# Reading a Nanobody Interface on a DUF1801 Domain-Containing Protein

The target is a DUF1801 domain-containing protein from Flavobacteriaceae, and the binder is a nanobody. Residues are numbered sequentially along each chain.

Target sequence: MKTIDGYIDEASEVTIPIISHLRVLIHKASPEITENIKWNSPSFELDGKIICSIMAFKKHVNFMFSHGKQFRDNPNLLVNIGEKFNMKGIKQITKISDLPDDKILIKYIQEAVRFSKGY

Starting nanobody, the first baseline: QVQLQESGGGLVQAGGSLRLSCAASGSISSLLSLGWYRQAPGKQRELLASIGSKGNTNYADSVKDRFTISRDNAKNTVYLQINSLKPEDTAVYYCNSLRLRDSGNTVDYWGQGTQVTVSS

A model of the two together, with the target as the first chain:
């Protein structure tokens, strides 16, 4: 698969709504973010740098930020899911209600964009 | 580019129902997302419901048991069925679409809105 549409076509019934919801919120947070597939998973990029990624499994989704360390001042809003990979994200998402409110999630994505631009 | 036109608003008594329609000037089958928002006077525009290209839906908690979004790709139209209406549902209702560009980024399109007024 070479597109996020192709990734979704192969995803499970449980995870399709979650992947699709995250995809839309990421684009609403920053219209300039572009989609890609890296390491067989959706990658969302700005100026060639990965901002965040989605990894779907049979029954759950993990949502990861490449610059998750910049959120350390607000650790109660995100769960560290990639401590050995030096990433922050939200893991074991089995339904949309496992995610923070849309406004909060958009804020995290916008912060990741800001850090990517060197702020 | 996509042009969106809402219809189906109007005055309705509390407890009543309306079906809002959003006609698109082009194919909606390739759009990443189609959605309905509303804005009451003095408030921020809020997302009510969205439907993705695979038919997956999402609803705001405040409306999830009363509102239903659907799409008809052959007619290039998205619908919002709004039931059990309350005076607090009074607002301008907007259709929105999100198109994925070939470059992989996106653009939003908005309709002009349709007024829904719910009398007590």
């Amino acid at each position: 698969m070479k597109t996020i549409d192709g990734y979704i076509d192969e995803a499970s019934e449980v995870t399709i709504p979650i992947i699709s919801h995250l995809r839309v919120l990421i684009h609403k947070a920053s219209p300039e973010i572009t989609e890609n597939i890296k390491w067989n998973s959706p990658s969302f990029e700005l100026d060639g740098k990965i901002i965040c990624s989605i990894m779907a499994f049979k029954k759950h989704v993990n949502f990861m930020f490449s610059h998750g360390k910049q959120f350390r001042d607000n650790p109660n809003l995100l769960v560290n899911i990639g401590e050995k990979f030096n990433m922050k994200g939200i893991k074991q998402i089995t339904k949309i209600s496992d995610l923070p409110d849309d406004k909060i999630l958009i804020k995290y994505i916008q912060e990741a964009v800001r850090f990517s631009k060197g702020y | 580019q996509v042009q969106l036109q809402e219809s189906g608003g109007g005055l309705v008594q509390a407890g009543g129902s309306l079906r809002l329609s959003c006609a698109a000037s082009g194919s909606i089958s390739s759009l990443l997302s189609l959605g309905w928002y509303r804005q009451a006077p003095g408030k921020q525009r809020e997302l009510l419901a969205s439907i993705g290209s695979k038919g997956n839906t999402n609803y705001a908690d405040s409306v999830k048991d009363r509102f239903t979004i659907s799409r008809d790709n052959a007619k290039n139209t998205v619908y919002l069925q709004i039931n059990s209406l309350k005076p607090e549902d009074t607002a301008v209702y907007y259709c929105n679409s999100l198109r994925l560009r070939d470059s992989g980024n996106t653009v939003d399109y908005w309709g002009q809105g349709t007024q829904v007024t719910v009398s007590s």

Every structure and every binding outcome below is computed from models, not measured at the bench, so take each as a prediction.

## CDR2 and CDR3, changed together

Is the interaction with the target likely to be reinforced by Asn56Tyr in the binder's CDR2, with Leu100Arg and Ser103Asn in its CDR3?

Prediction: no, it is likely to be badly undermined, and the baseline stays. In the baseline, Asn56 only grazes the target's Pro17 and Ser20, Leu100 packs against Glu35, and Ser103 lightly meets Thr34. The new design has no reliably modelled placement, so its contacts can't be read. Nor can we say which swap does the harm.

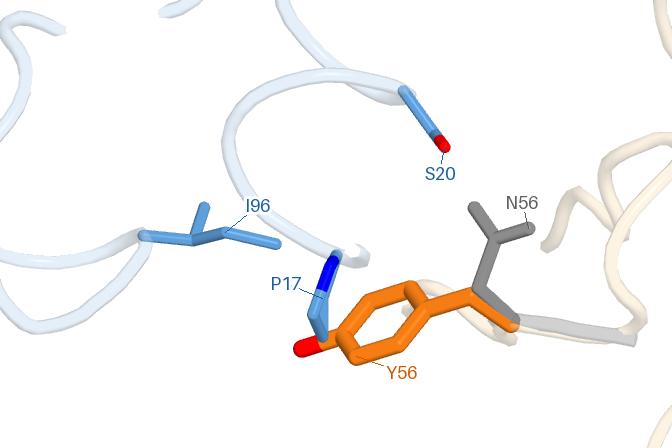
Close-up of Asn56Tyr laid onto the earlier design's pose, with the old side chain gray, the new one orange and the target's residues blue, among them Pro17, Ser20 and Ile96. These views use one predicted model apiece and draw its polar contacts as dashes; a bond that most other predictions lack is treated as absent in the text.

May I trouble you with another? Are Lys54His in CDR2 and Gly104Trp and Asp108Leu in CDR3 favourable changes for binding the target?

Prediction: no, strongly unfavourable; the baseline is kept. Lys54 forms a salt bridge with the target's Asp9, Gly104 shares a backbone-to-backbone hydrogen bond with Glu35, and Asp108 sits loosely by Lys28. The model gives no dependable pose for the new trio. One plausible factor is the large tryptophan replacing a residue with no side chain, but the swaps came together.

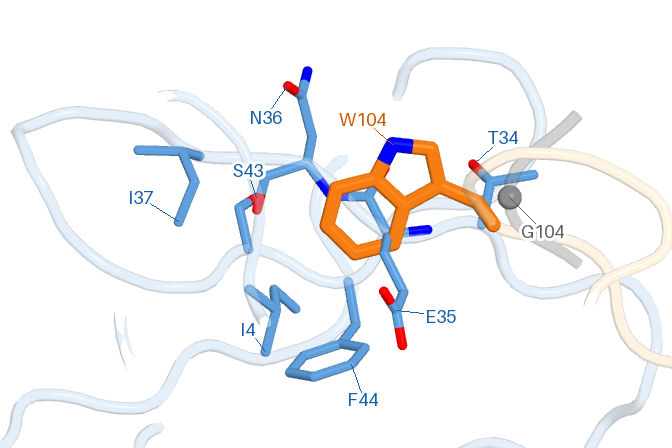
Close-up of Gly104Trp laid onto the earlier design's pose, with target residues including Thr34, Glu35 and Phe44.

Suppose a supervisor asks you to check this one: is the version with Lys54Arg, Leu100Ile and Ser103Tyr a better binder than the baseline?

Prediction: no, it is a much poorer binder, and the baseline stands. Lys54 has its salt bridge to Asp9, Leu100 its packing on Glu35, and Ser103 its light touch on Thr34. Arginine keeps the positive charge and isoleucine stays greasy, so lost charge or lost greasiness can't be the simple answer. With no trustworthy pose, the contacts leave the cause open.

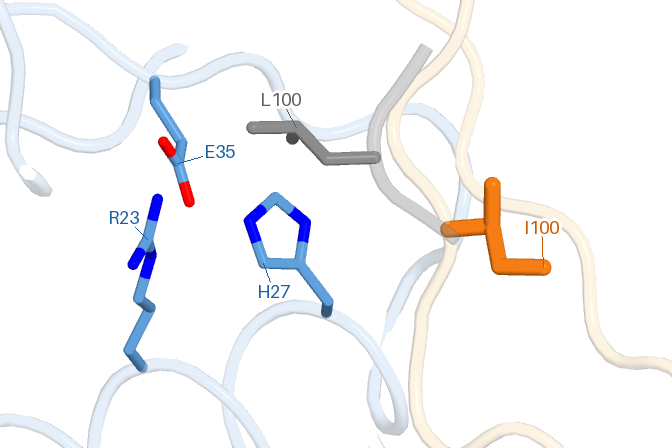
Close-up of Leu100Ile laid onto the earlier design's pose, with the target's Arg23, His27 and Glu35.

If you tried Ser33Thr in CDR1, Asn56Gln in CDR2 and Leu98Ile in CDR3, what outcome for binding would you anticipate?

Prediction: a steep decline, so nothing is carried forward. Ser33 and Leu98 both pack on the target's Val24, while Asn56 makes only faint contact with Pro17 and Ser20. Each swap looks modest on paper, yet the modelled complex loses its definite placement. Perhaps the surface around Val24 tolerates little change of shape, though this design can't separate the three.

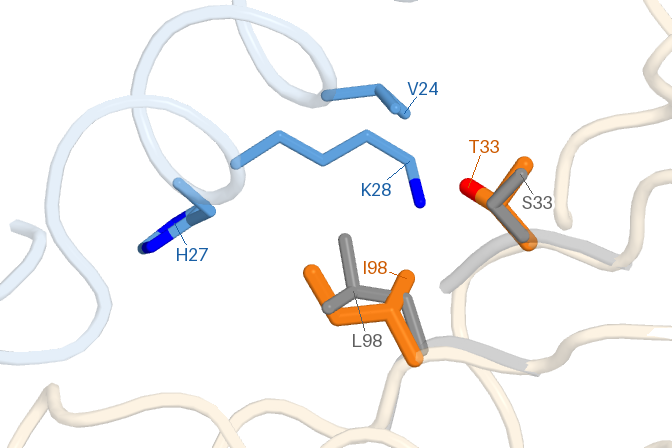
Close-up of Ser33Thr and Leu98Ile laid onto the earlier design's pose, with the target's Val24, His27 and Lys28.

## CDR1 against the target's helix

Now a single swap in CDR1, Ser33Gly. Should we worry that it wrecks binding?

Prediction: yes, binding is expected to worsen greatly, and the baseline remains. Ser33 packs on Val24. Glycine has no side chain to offer there, which may be why the model no longer finds a pose it can stand behind. Here, at least, the effect belongs to one position.

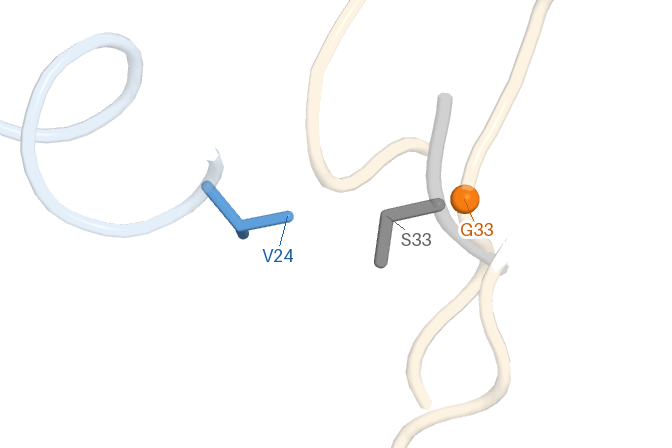
Close-up of Ser33Gly laid onto the earlier design's pose, with the target's Val24.

Next door in CDR1, predict the consequence of Leu32Phe for target engagement.

Prediction: probably weaker engagement, a plain loss, and the baseline is unchanged. Leu32 packs on the target's Arg23. Phenylalanine is also greasy, but it is bulkier and aromatic, and perhaps it fits this spot less well. Its own contacts can't be given, since the pose is uncertain.

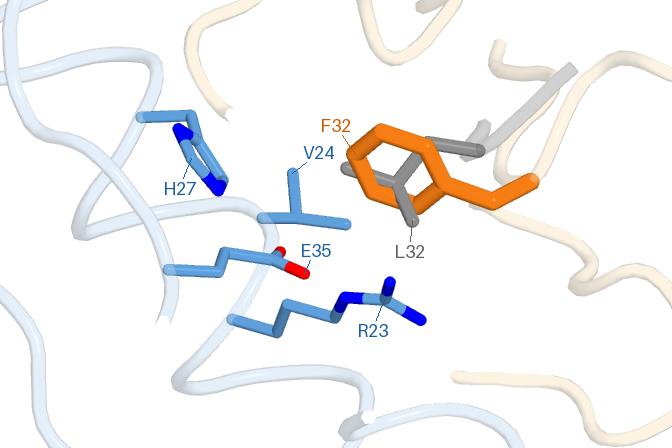
Close-up of Leu32Phe, with the target's Arg23, Val24, His27 and Glu35.

Same position, different chemistry: is the interaction likely to be reinforced by Leu32Thr?

Prediction: no, it is likely to be heavily undermined, more so than with phenylalanine, and leucine stays in the baseline. What is at stake is again the packing on Arg23. Threonine is smaller and more polar, so it probably offers less greasy surface. The model commits to no clear pose for this design.

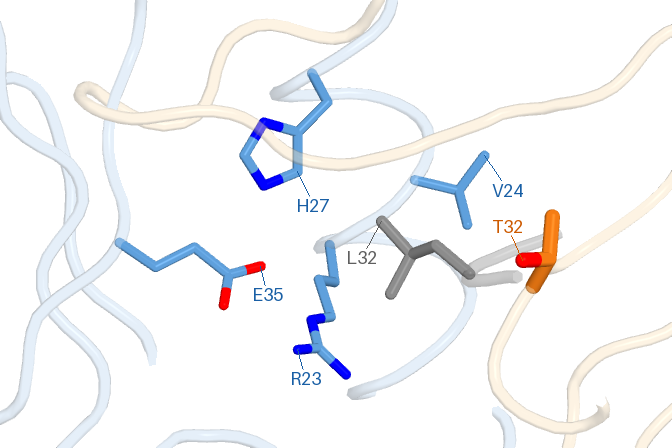
Close-up of Leu32Thr laid onto the earlier design's pose, with the target's Arg23, Val24, His27 and Glu35.

## CDR3 along Lys28 and the strand

Forgive one more interruption: is Asn96Arg, in CDR3, a favourable change for binding the target?

Prediction: no, very unfavourable, and the baseline keeps its asparagine. Asn96 hydrogen-bonds with the target's Lys28. Arginine would bring a second positive charge towards that lysine, and repulsion is a reasonable suspicion. The modelled placement is too unsure to show it directly.

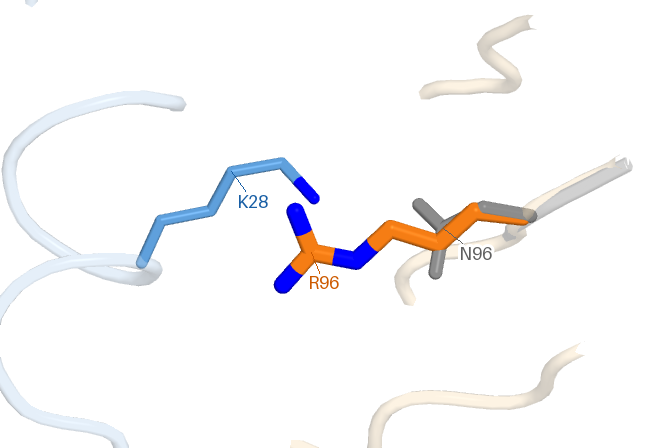
Close-up of Asn96Arg laid onto the earlier design's pose, with the target's Lys28.

Someone senior wants a second opinion: is the Asn105Ser version, again a CDR3 swap, a better binder than the baseline?

Prediction: yes, it is the better binder, and Ser105 joins the baseline. Asn105 packs on the target's Glu32, and so does the smaller serine. Since the listed contact is the same before and after, it doesn't explain the gain.

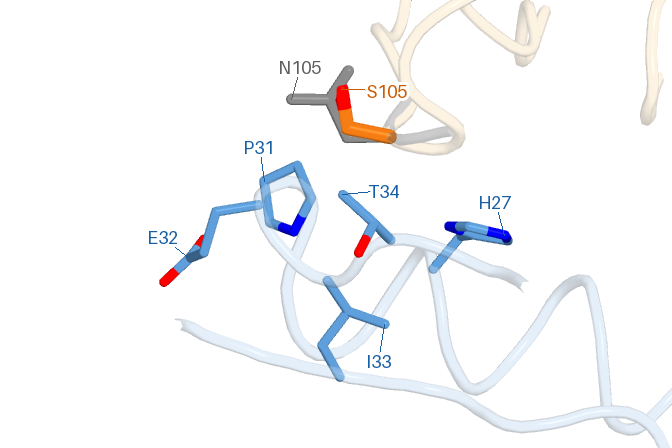
Close-up of Asn105Ser, with target residues including His27, Pro31, Glu32 and Thr34.

One step back along CDR3, if you tried Gly104Ser, what would you anticipate?

Prediction: a large decline, so Gly104 stays in the baseline. Its backbone pairs with the backbone of Glu35 through a hydrogen bond. Serine still has a backbone, so the bonding group isn't removed, but even a small added side chain may crowd this close approach. No confident arrangement emerges for the new design.

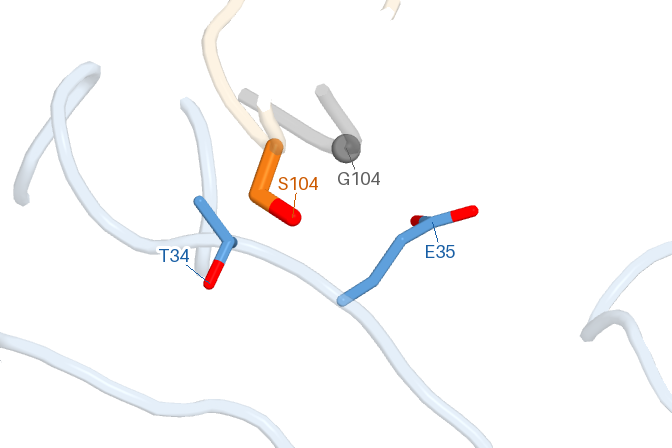
Close-up of Gly104Ser laid onto the earlier design's pose, with the target's Thr34 and Glu35.

## CDR2 over the helices, CDR3 beside them

Should we fear for binding if CDR2 takes three swaps at once, Ser53Gln, Asn56Ile and Asn58Leu?

Prediction: no, they should enhance it, and all three enter the baseline. Ser53 had no steady contact; Gln53 lightly reaches Asp5 and Arg23. Asn56 only brushed Ser20; Ile56 packs on Ile16 and Pro17, a good match of greasy surfaces. Leu58 keeps the packing on His21 but gives up Asn58's hydrogen bond to Asp102. The gain belongs to the group, not to any one member.

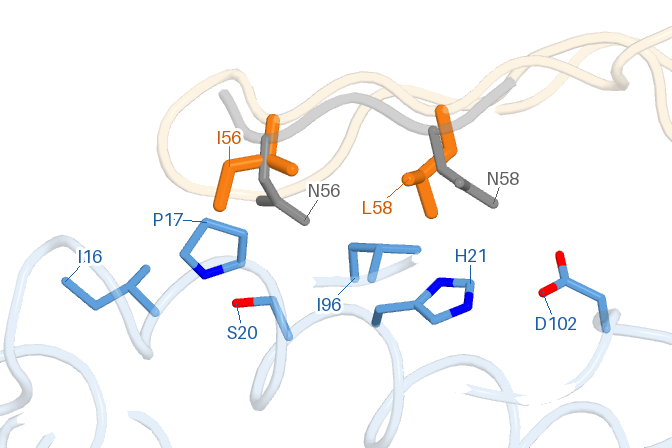
Close-up of Asn56Ile and Asn58Leu, with target residues including Ile16, Pro17, His21 and Asp102.

Predict the consequence for target engagement of Leu100Tyr, Ser103Arg and Thr106Asn, all in CDR3.

Prediction: probably far weaker engagement, with none of the three retained. Leu100 packs on Glu35, Ser103 lightly touches Thr34, and Thr106 packs on His27 while its backbone hydrogen-bonds with that of Pro31. The model can't place the altered loop with confidence, so the blame can't be divided among the swaps.

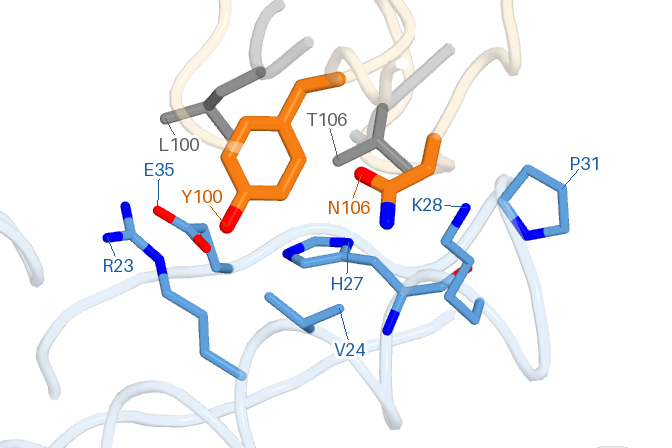
Close-up of Thr106Asn and Leu100Tyr laid onto the earlier design's pose, with target residues including His27, Pro31 and Glu35.

Is the interaction likely to be reinforced by Gln53Ser, which returns that CDR2 position to its original residue?

Prediction: no, it is likely to be severely undermined, and Gln53 stays in the baseline. The glutamine's light contacts with Asp5 and Arg23 disappear, and serine makes no steady ones. Serine is probably too short to reach them. Still, the loss of such faint contacts hardly accounts for so large a drop.

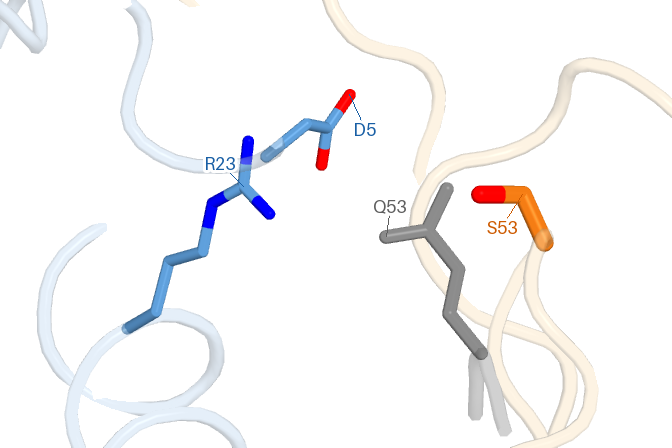
Close-up of Gln53Ser, with the target's Asp5 and Arg23.

I hesitate to ask about the same glycine again, but is Gly104Thr, in CDR3, favourable for binding?

Prediction: no, strongly unfavourable; the baseline holds on to its glycine. The backbone-to-backbone hydrogen bond with Glu35 is again what is at risk. Threonine is bulkier than serine, so crowding remains the likely reading, though no firm pose confirms it.

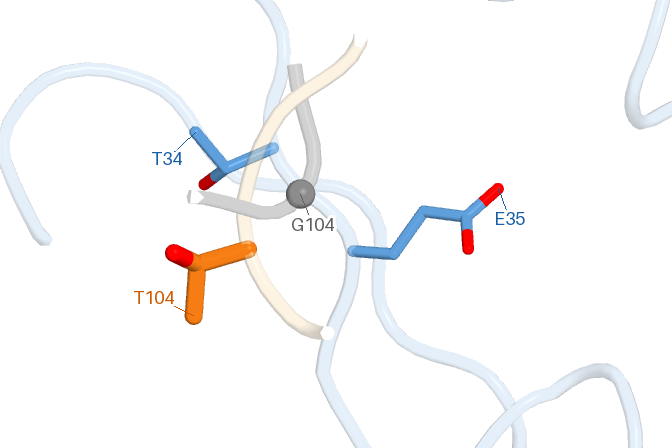
Close-up of Gly104Thr, with the target's Thr34 and Glu35.

## CDR2 position 52 and CDR3 position 108

A colleague wants this checked: is the Gly52Leu version, a CDR2 swap, a better binder than the baseline?

Prediction: yes, it is the better binder, and Leu52 is carried forward. Gly52 had no steady contact, whereas Leu52 packs on Ser20 and His21. Elsewhere, Lys54 now packs on Ile16, Leu58 on Ile96, and Asp108 on Lys28. The extra greasy surface probably helps CDR2 settle against the helices.

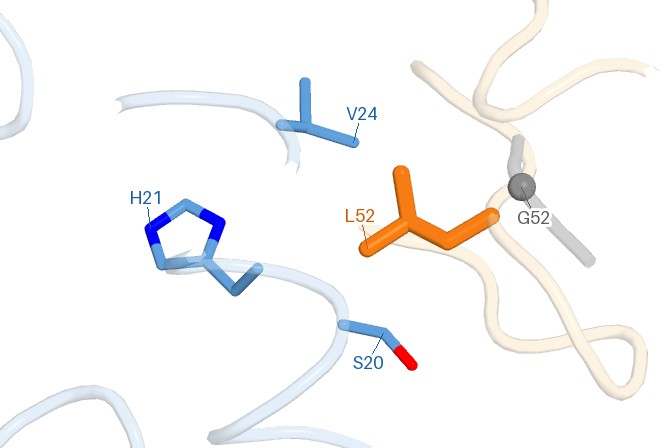
Close-up of Gly52Leu, with the target's Ser20, His21 and Val24.

If you tried Asp108Ile near the end of CDR3, what would you anticipate?

Prediction: a decline, clear but not among the steepest, so Asp108 stays in the baseline. It packs on Lys28 and forms a salt bridge with it; isoleucine, uncharged, makes no steady contact. Asn96's hydrogen bond and Leu98's packing on that lysine go too, as does Ile56's packing on Ile16. Ser105 regains its packing on Glu32. Losing the opposite charge is the likeliest root.

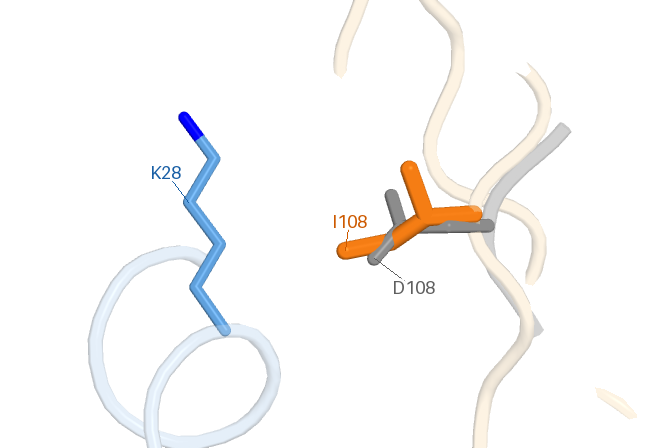
Close-up of Asp108Ile, with the target's Lys28.

Should Leu52Pro, back in CDR2, make us anxious about binding?

Prediction: yes, binding is expected to worsen greatly, and Leu52 remains in the baseline. Proline loses the packing on Ser20 and His21. Leu32's packing on Arg23 and the hydrogen bonds from Gln44 to Lys103 and Gln53 to Asp5 vanish as well. Lys54's backbone gains a hydrogen bond to Ser20, but the binder's Asp61 now sits near the like-charged Asp101. Proline's rigidity may be unsettling the loop.

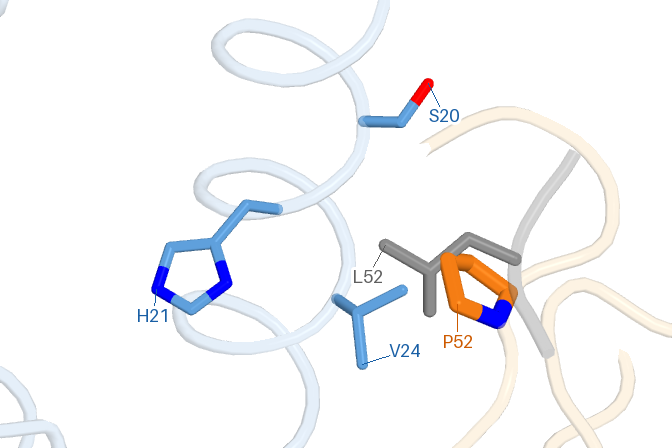
Close-up of Leu52Pro, with the target's Ser20, His21 and Val24.

## CDR1 revisited, with CDR2 and CDR3

Predict the consequence of Ser33Asp, in CDR1, for target engagement.

Prediction: probably little or no change in engagement, and the baseline keeps Ser33. Aspartate still packs on Val24. Lys54 gains packing on Asp9, while Gln44 loses its hydrogen bond to Lys103, Leu58 its packing on Ile96, and Asp108 its packing on Lys28. These shifts may roughly offset one another.

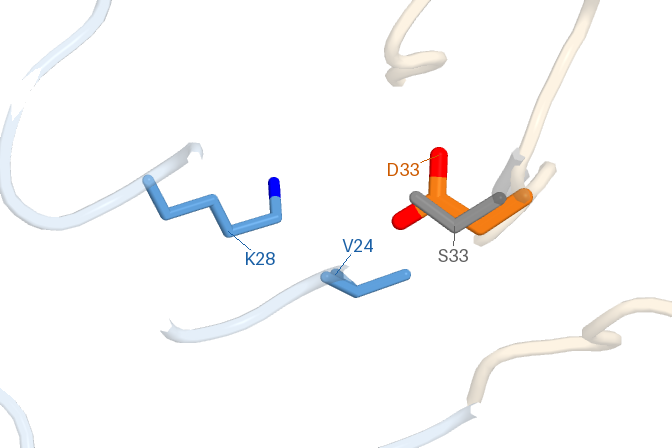
Close-up of Ser33Asp, with the target's Val24 and Lys28.

Is the interaction likely to be reinforced by Ser33Ile in CDR1, Leu58Tyr in CDR2 and Ser103Asn in CDR3?

Prediction: no, it is likely to be greatly undermined, and the baseline stands. Ile33 still packs on Val24, and Asn103 still lightly touches Thr34. Tyr58, however, gives up the packing on His21 and Ile96 for a faint contact with Asp102. Leu52's packing on His21 and Gln53's hydrogen bonds to Asp5 and Arg23 also go. The larger, more polar tyrosine may suit this pocket less, but the swaps aren't separated.

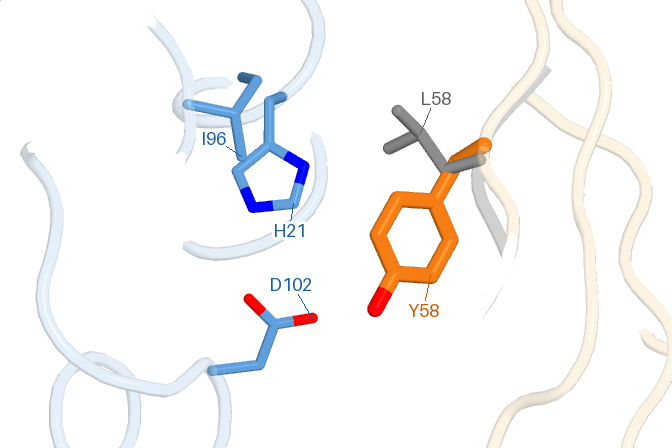
Close-up of Leu58Tyr, with the target's His21, Ile96 and Asp102.

The overall best is therefore the baseline carrying Gly52Leu, Ser53Gln, Asn56Ile, Asn58Leu and Asn105Ser, predicted to bind far better than the starting nanobody.

Final nanobody sequence: QVQLQESGGGLVQAGGSLRLSCAASGSISSLLSLGWYRQAPGKQRELLASILQKGITLYADSVKDRFTISRDNAKNTVYLQINSLKPEDTAVYYCNSLRLRDSGSTVDYWGQGTQVTVSS

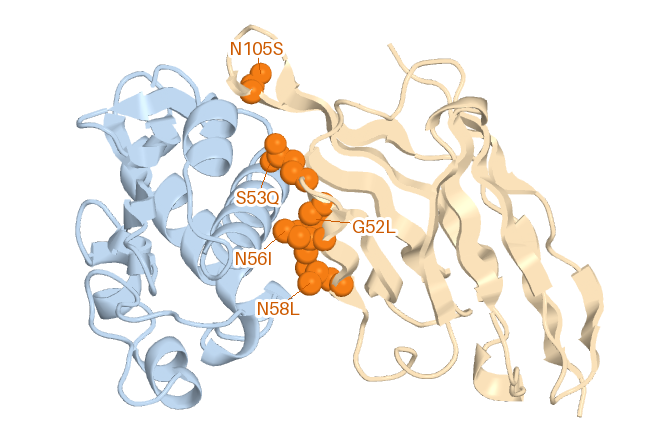
The whole final complex, with the target pale blue, the binder pale orange, and the side chains that differ from the start shown as orange spheres.

## What this target wants from a binder

The predictions favor a greasy CDR2 over the target's helices. Leucine at 52 meets Ser20 and His21, and both glycine and proline rank lower there. Isoleucine at 56 and leucine at 58 suit Ile16, Pro17, His21 and Ile96, though they arrived together with Gln53. That glutamine, reaching Asp5 and Arg23, should be kept: reverting it alone is predicted to be costly.

Charge matters at the edges. Asp108 should stay acidic to pair with Lys28, and position 96 should avoid a positive charge near that same lysine. Lys54 pairs with Asp9; its replacements failed only in mixed company, so the need for lysine itself is unproven.

In CDR1, leucine at 32 is favored over phenylalanine and threonine against Arg23. Position 33 wants a side chain touching Val24: serine and aspartate look equivalent, while glycine is poor. In CDR3, Gly104 should be left without a side chain beside Glu35. Serine at 105 is favored, for reasons the contacts don't reveal. Leu98, Leu100 and Thr106 are best left alone, with the caution that they were only ever changed alongside other positions.